The target is a Bromo domain-containing protein from Cajanus cajan, possibly a single domain of it.

Target sequence: MDRCKKLECWVILKRLMVGRDGWALKQPLVDDKSRSSNKEKISLENIESNLKKLKYSKVDEFANDMRLVFSYALQYPSWSEVHKTARRIKDTFELS

Starting antibody Fv, numbered sequentially along each chain: VH: QVQLVQSGAEVKKPGESVKVSCKASGYTFYNYYIHWVRQAPGQGLEWMGWIFLYNGKTQYNEKFKGRVTITADKSTSTAYMELSSLRSEDTAVYYCARVHGRDVYWGQGTTVTVSS VL: DIQMTQSPSSLSASVGDRVTITCKASQNIEEWVAWYQQKPGKAPKLLISSATYLHSGVPSRFSGSGSGTDFTLTISSLQPEDFATYFCQQDYSTPLTFGQGTKVEIK

All structures and binding effects here are computed, not measured.

The first trial's variant, heavy-chain Y105W with light-chain D91Y, is predicted to bind far less tightly than the starting baseline. Asp91 in CDR-L3 lies against target Pro77 and Trp79 and hydrogen-bonds to Ser78 and Trp79, while Tyr105 only grazes the target. The variant has no reliable pose; a bulky ring at 91 may crowd this loop.

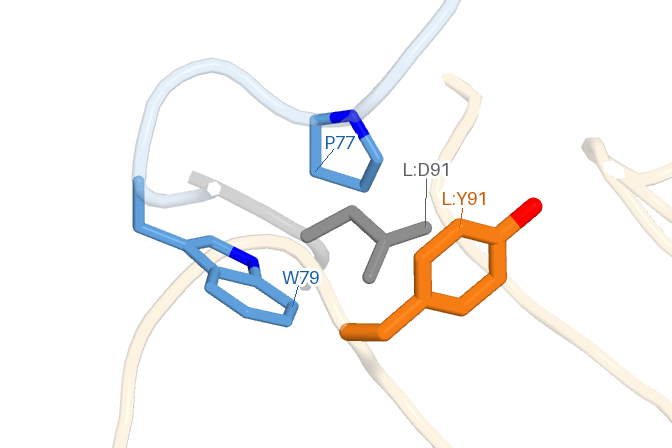
Light-chain D91Y beside target Pro77 and Trp79, with the old side chain gray, the new one orange and the target blue. These views use one predicted model apiece and draw its polar contacts as dashes; the text follows the consensus of the predictions, so the two can differ.

For heavy-chain F52G/Y54R/K57Y/D103F, the predicted call is much weaker binding. In CDR-H2, Phe52 rests on target Trp23 and Val82, and Tyr54 also covers Trp23. Removing both rings plausibly strips this hydrophobic patch of its partners, though no dependable pose emerges to show it.

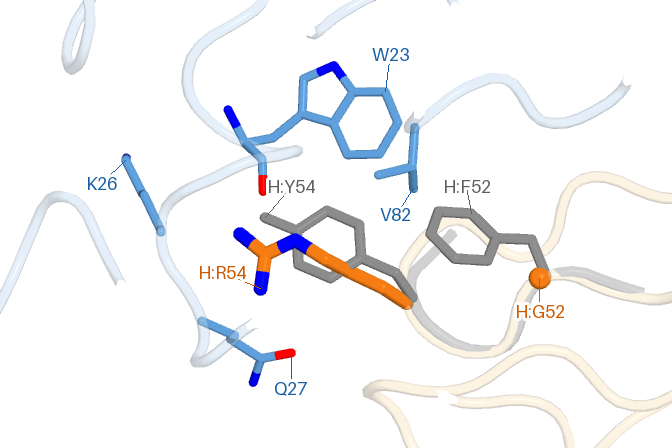
Heavy-chain Y54R/F52G overlaid on the earlier pose, near target Trp23 and Val82.

Heavy-chain Y105Q with light-chain W32Q is likely very detrimental to binding. Trp32 in CDR-L1 spans target Tyr76, Pro77, Ser78 and His83, a surface glutamine could hardly cover. That makes it the likelier cause, although the variant cannot be placed confidently.

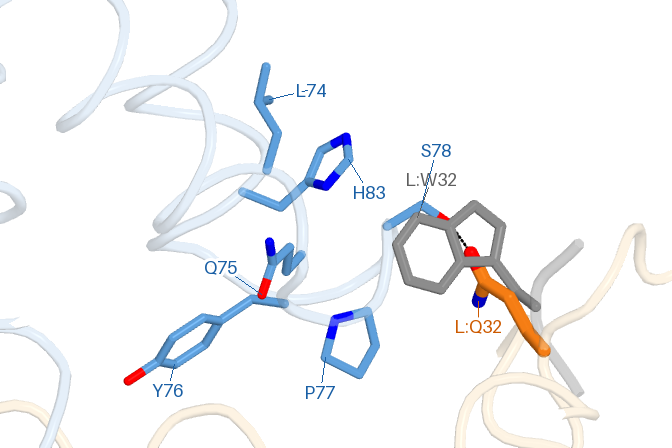
Light-chain W32Q near target Tyr76, Pro77, Ser78 and His83.

When heavy-chain Y30H/G101I and light-chain H55W/D91I are introduced, the predicted complex is far weaker. Isoleucine cannot reproduce Asp91's side-chain hydrogen bond to target Trp79, and at 101 it adds bulk beside target Gln75, Tyr76 and Pro77. Without a trustworthy pose, neither can be singled out.

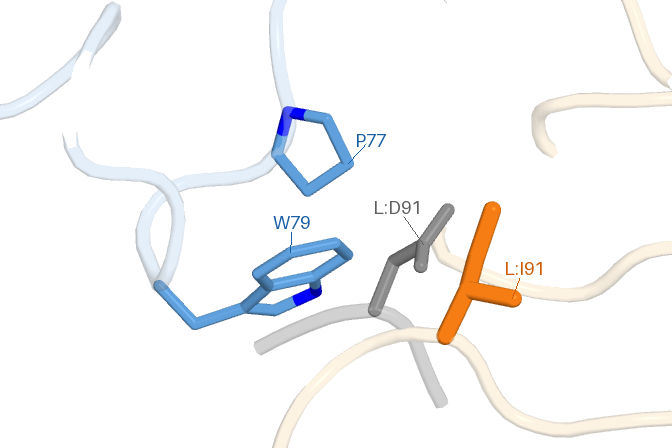
Light-chain D91I beside target Pro77 and Trp79.

Modeling heavy-chain N31M/R102T with light-chain W32Q strongly destabilizes the complex, leaving its pose uncertain. In the baseline, Asn31 hydrogen-bonds to target Gln27, Pro28 and Tyr76, and Arg102 leans on target Gln75. Both change here, but the repeated loss of Trp32 could be enough.

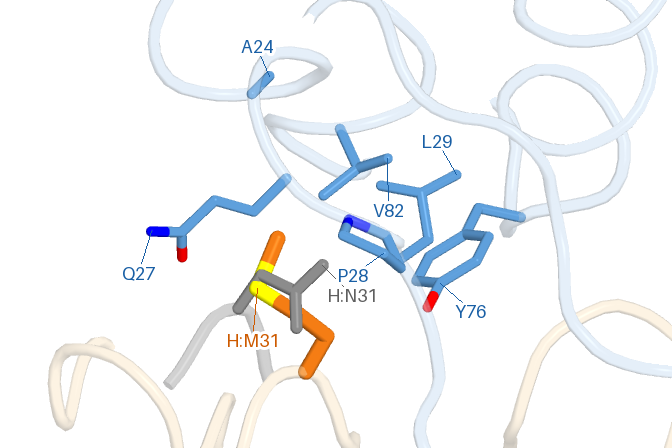
Heavy-chain N31M near target Gln27, Pro28 and Tyr76.

The variant with heavy-chain Y30H/W50F/F52Y and light-chain T94D is expected to bind far less tightly. Trp50 contacts target Trp79, and Thr94 brushes it. A smaller ring and a new charge there may be unwelcome, as may a hydroxyl at 52, but no convincing pose is available to check.

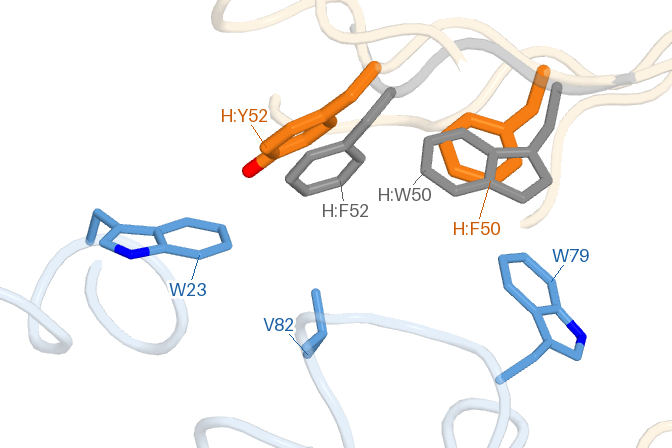
Heavy-chain F52Y/W50F overlaid on the earlier pose, with target Trp23, Trp79 and Val82.

For heavy-chain N31S with light-chain S56Y/D91N, predicted binding is about unchanged, so the baseline stays. Ser31 keeps only the backbone bond to target Tyr76, and Tyr56 just reaches target Arg35. Asn91 still touches target Pro77 and hydrogen-bonds to Trp79, suggesting that this position needs no negative charge.

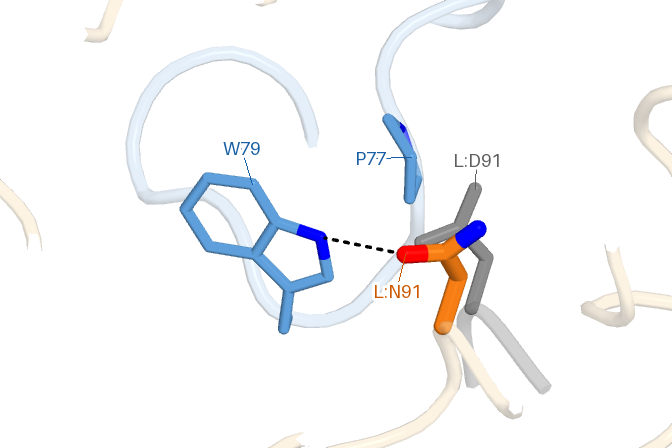
Light-chain D91N beside target Pro77 and Trp79.

Heavy-chain F29S with light-chain D91Q is likely beneficial for binding, and becomes the baseline. Ser29 gives up Phe29's contact with target Pro28. Gln91 stays on target Pro77 and makes a backbone bond to Trp79. Nearby, heavy-chain Val99 moves from target Pro77 to Trp79, and His100 trades its bond to target Tyr76 for one to the Leu29 backbone. The contacts shuffle without clearly explaining the gain.

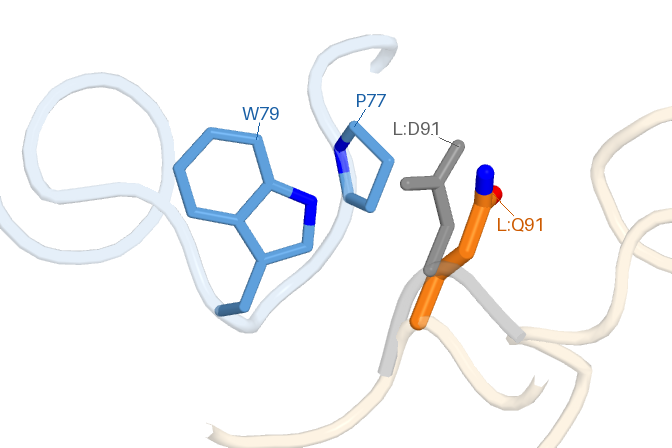
Light-chain D91Q beside target Pro77 and Trp79.

With heavy-chain T28I/G101S/R102G/Y105D introduced, the modeled complex is much weaker and has no well-defined pose. Isoleucine lacks the hydroxyl of Thr28, which hydrogen-bonds to target Asp32, and glycine removes the side chain resting on target Gln75. Either loss could matter.

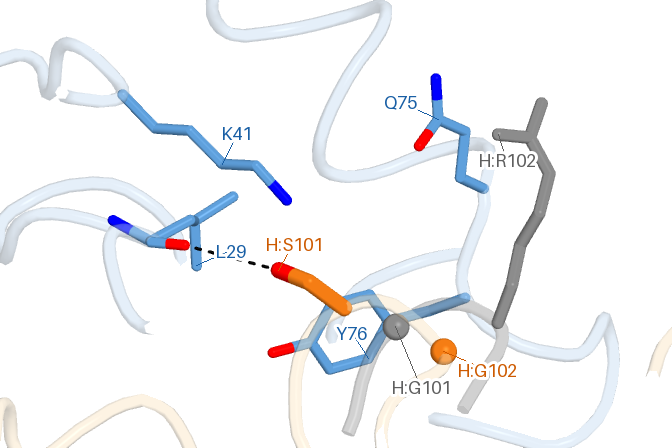
Heavy-chain G101S/R102G near target Gln75 and Tyr76.

When heavy-chain N31I/Y54F/G101S is modeled, the complex is stabilized, and all three mutations carry forward. Ile31 loses Asn31's bond to target Pro28 but offers target Leu29 a hydrophobic partner. Phe54 covers target Trp23 without needing a hydroxyl. Where Gly101 made only glancing contact, Ser101 hydrogen-bonds to target Gln75 and nestles against Tyr76. G101S alone therefore seems unlikely to explain the previous trial.

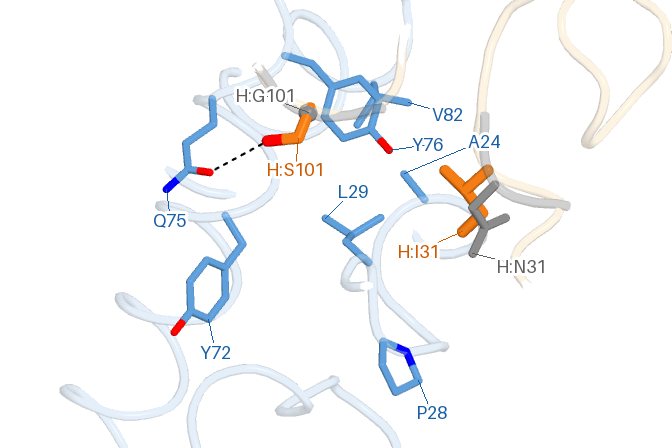
Heavy-chain N31I/G101S near target Leu29, Gln75 and Tyr76.

The variant with heavy-chain Y30K/V104T and light-chain S93D/T94L is predicted to bind more tightly, and becomes the baseline. Leu94 packs against target Trp79, which Thr94 only skimmed, a sensible use of a larger nonpolar side chain. Asp93 remains peripheral, and positions 30 and 104 make no lasting contact before or after. Heavy-chain Thr28 and Ser29 also now engage target Asp31, so the gain may have several sources.

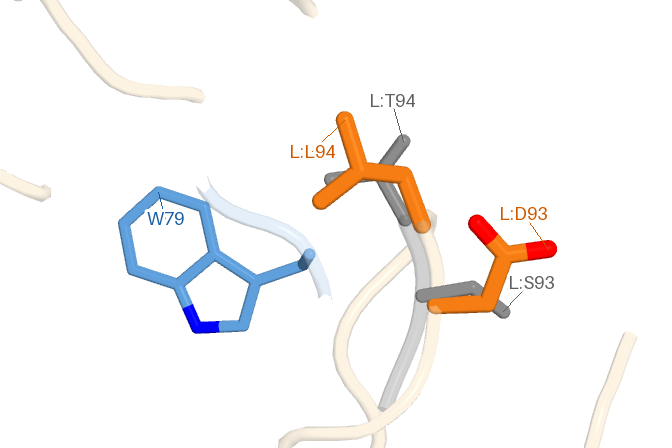
Light-chain T94L/S93D beside target Trp79.

For heavy-chain T28S/I31V/F52K, the computed call is weaker binding. Lys52 forms a salt bridge with target Glu81 but abandons Trp23 and Val82, apparently a poor trade. Ser28 shifts from target Asp31 to Asp32, while Val31 keeps Ile31's contacts.

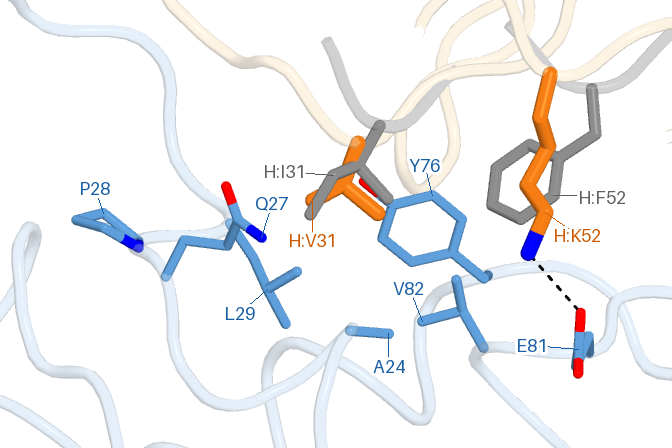
Heavy-chain I31V/F52K near target Leu29, Glu81 and Val82.

Heavy-chain W50R/K57Y/R98I with light-chain L96V is likely highly detrimental to binding. Positions 50 and 96 lose target Trp79, and the salt bridges from Lys57 to target Glu81 and Arg98 to target Asp31 disappear. The antibody adopts a different pose, with Tyr57 against target Lys58, Asp60 and Glu61, probably because so many anchors go at once.

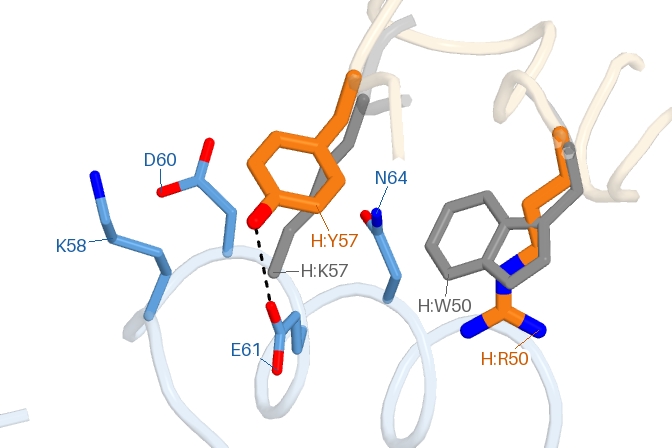
Heavy-chain K57Y/W50R near target Lys58, Asp60 and Glu61, with the old binder overlaid on the new pose.

Introducing heavy-chain T28A/I31F with light-chain W32Y gives a weaker predicted complex. Phe31 reaches beyond target Leu29 to Trp23, Ala24, Gln27 and Val82. However, Ala28 loses the bonds to target Asp31, and the smaller Tyr32 no longer covers target Tyr76. Extra contact in one place does not appear to repay these losses.

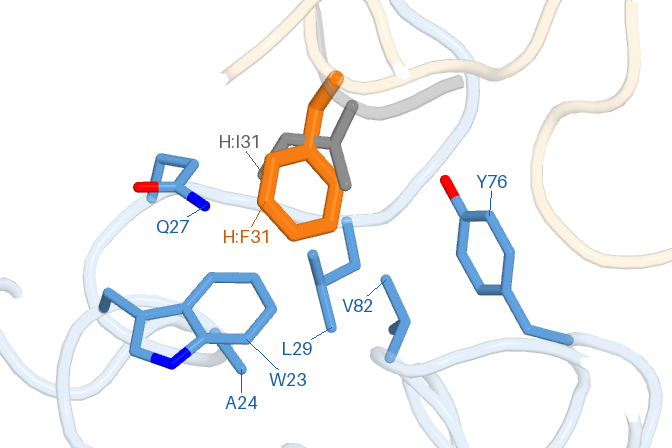
Heavy-chain I31F among target Trp23, Ala24, Gln27, Leu29 and Val82.

Modeling heavy-chain F52N/R98T with light-chain L96T greatly destabilizes the complex, and no credible pose remains. Small polar residues replace the partners of target Trp23, Val82, Asp31 and Trp79, presumably sacrificing both hydrophobic packing and a charge pair.

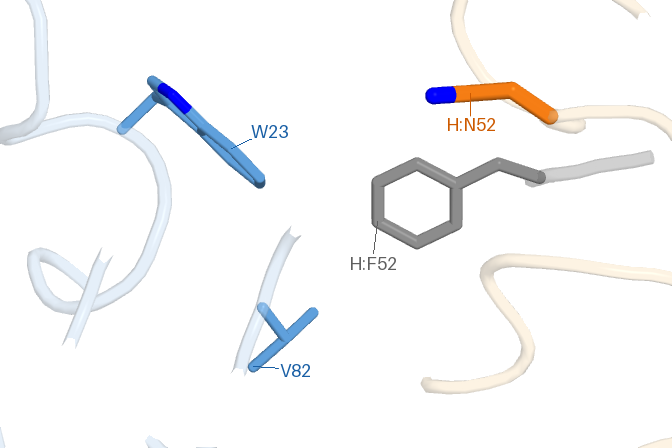
Heavy-chain F52N overlaid on the earlier pose, near target Trp23 and Val82.

The heavy-chain Y27W/R98A/S101V variant is expected to bind far less tightly. Ala98 loses the salt bridge to target Asp31, and Thr28 and Ser29 lose their earlier contacts there, although Thr28 finds another hydrogen bond. Val101 still touches target Gln75 but cannot bond to it as serine does, and Trp27 stays marginal. The lost polar contacts are the likely cost.

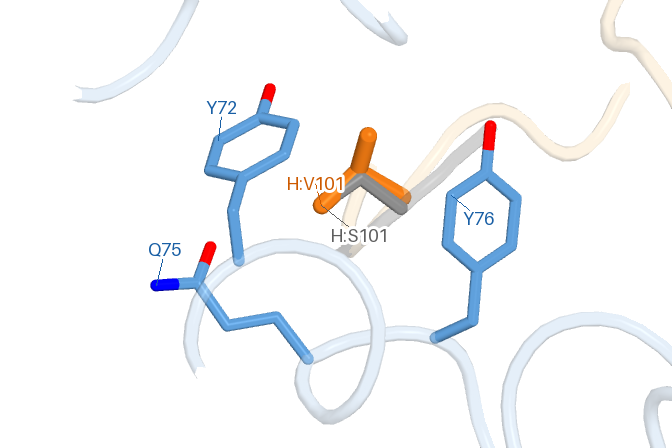
Heavy-chain S101V near target Gln75 and Tyr76.

For heavy-chain T28N with light-chain W32K/Q91M, the predicted call is much weaker binding. Trp32 and Gln91 both sit on target Pro77, and flexible lysine is probably a poor substitute for the broad indole. Thr28, which bonds to target Asp31, changes too, and the uncertain pose leaves the cause open.

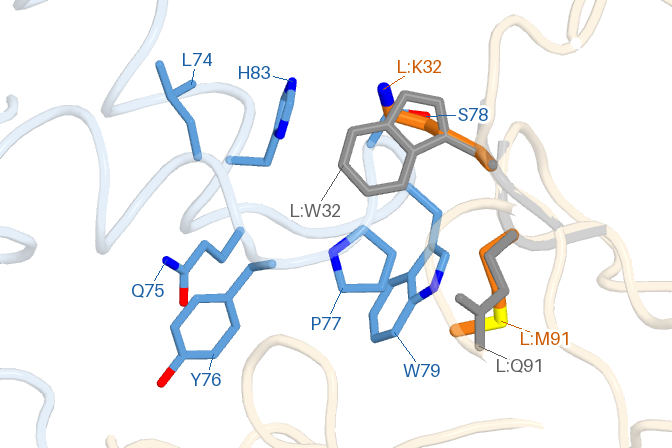
Light-chain W32K/Q91M overlaid on the earlier pose, near target Tyr76, Pro77 and His83.

Heavy-chain I31A/F52W is likely detrimental to binding. Trp52 keeps target Trp23 and Val82 and adds Ala24 and Glu81, but Ala31 no longer reaches target Leu29. Heavy-chain Thr28 and Arg98 also lose their bonds to target Asp31, which suggests a shift that costs more than the larger ring gains.

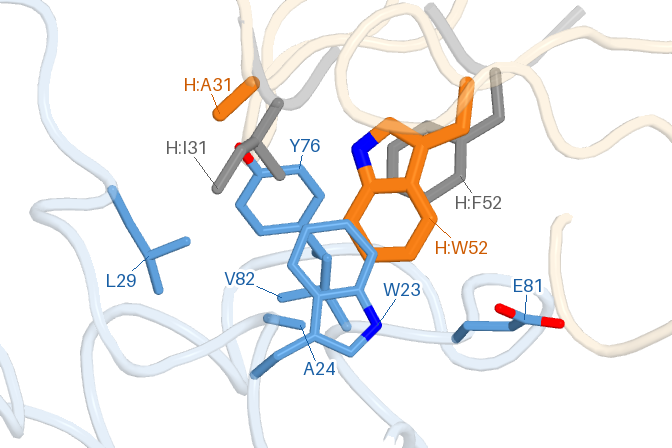
Heavy-chain F52W/I31A near target Trp23, Leu29, Glu81 and Val82.

The best design carries heavy-chain F29S/Y30K/N31I/Y54F/G101S/V104T and light-chain D91Q/S93D/T94L. It is predicted to bind far better than the start, with a confidently modeled interface.

Final sequences: VH: QVQLVQSGAEVKKPGESVKVSCKASGYTSKIYYIHWVRQAPGQGLEWMGWIFLFNGKTQYNEKFKGRVTITADKSTSTAYMELSSLRSEDTAVYYCARVHSRDTYWGQGTTVTVSS VL: DIQMTQSPSSLSASVGDRVTITCKASQNIEEWVAWYQQKPGKAPKLLISSATYLHSGVPSRFSGSGSGTDFTLTISSLQPEDFATYFCQQQYDLPLTFGQGTKVEIK

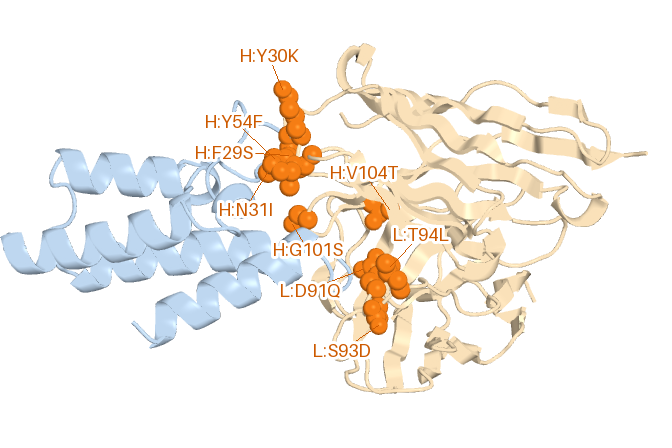
The final complex, with the target pale blue, the binder pale orange and side chains that differ from the start as orange spheres.

Since every trial combines mutations, preferences at single positions are inferences. The predictions favor surrounding target Trp79 with heavy-chain Tyr33, His35, Trp50 and Val99 and light-chain Leu94 and Leu96. Around target Pro77, they favor light-chain Trp32 and a polar residue such as glutamine at 91. Heavy-chain Phe52 and Phe54 suit target Trp23, and heavy-chain Ile31 suits target Leu29.

Among polar contacts, the models favor heavy-chain Arg98 and Thr28 for target Asp31, Lys57 for Glu81, Ser101 for Gln75 and His100 for Tyr76. They argue against replacing heavy-chain Phe52 or Arg98 or light-chain Trp32, against aromatic or nonpolar residues at light-chain 91, and against larger rings that add contacts while the bonds to target Asp31 are lost.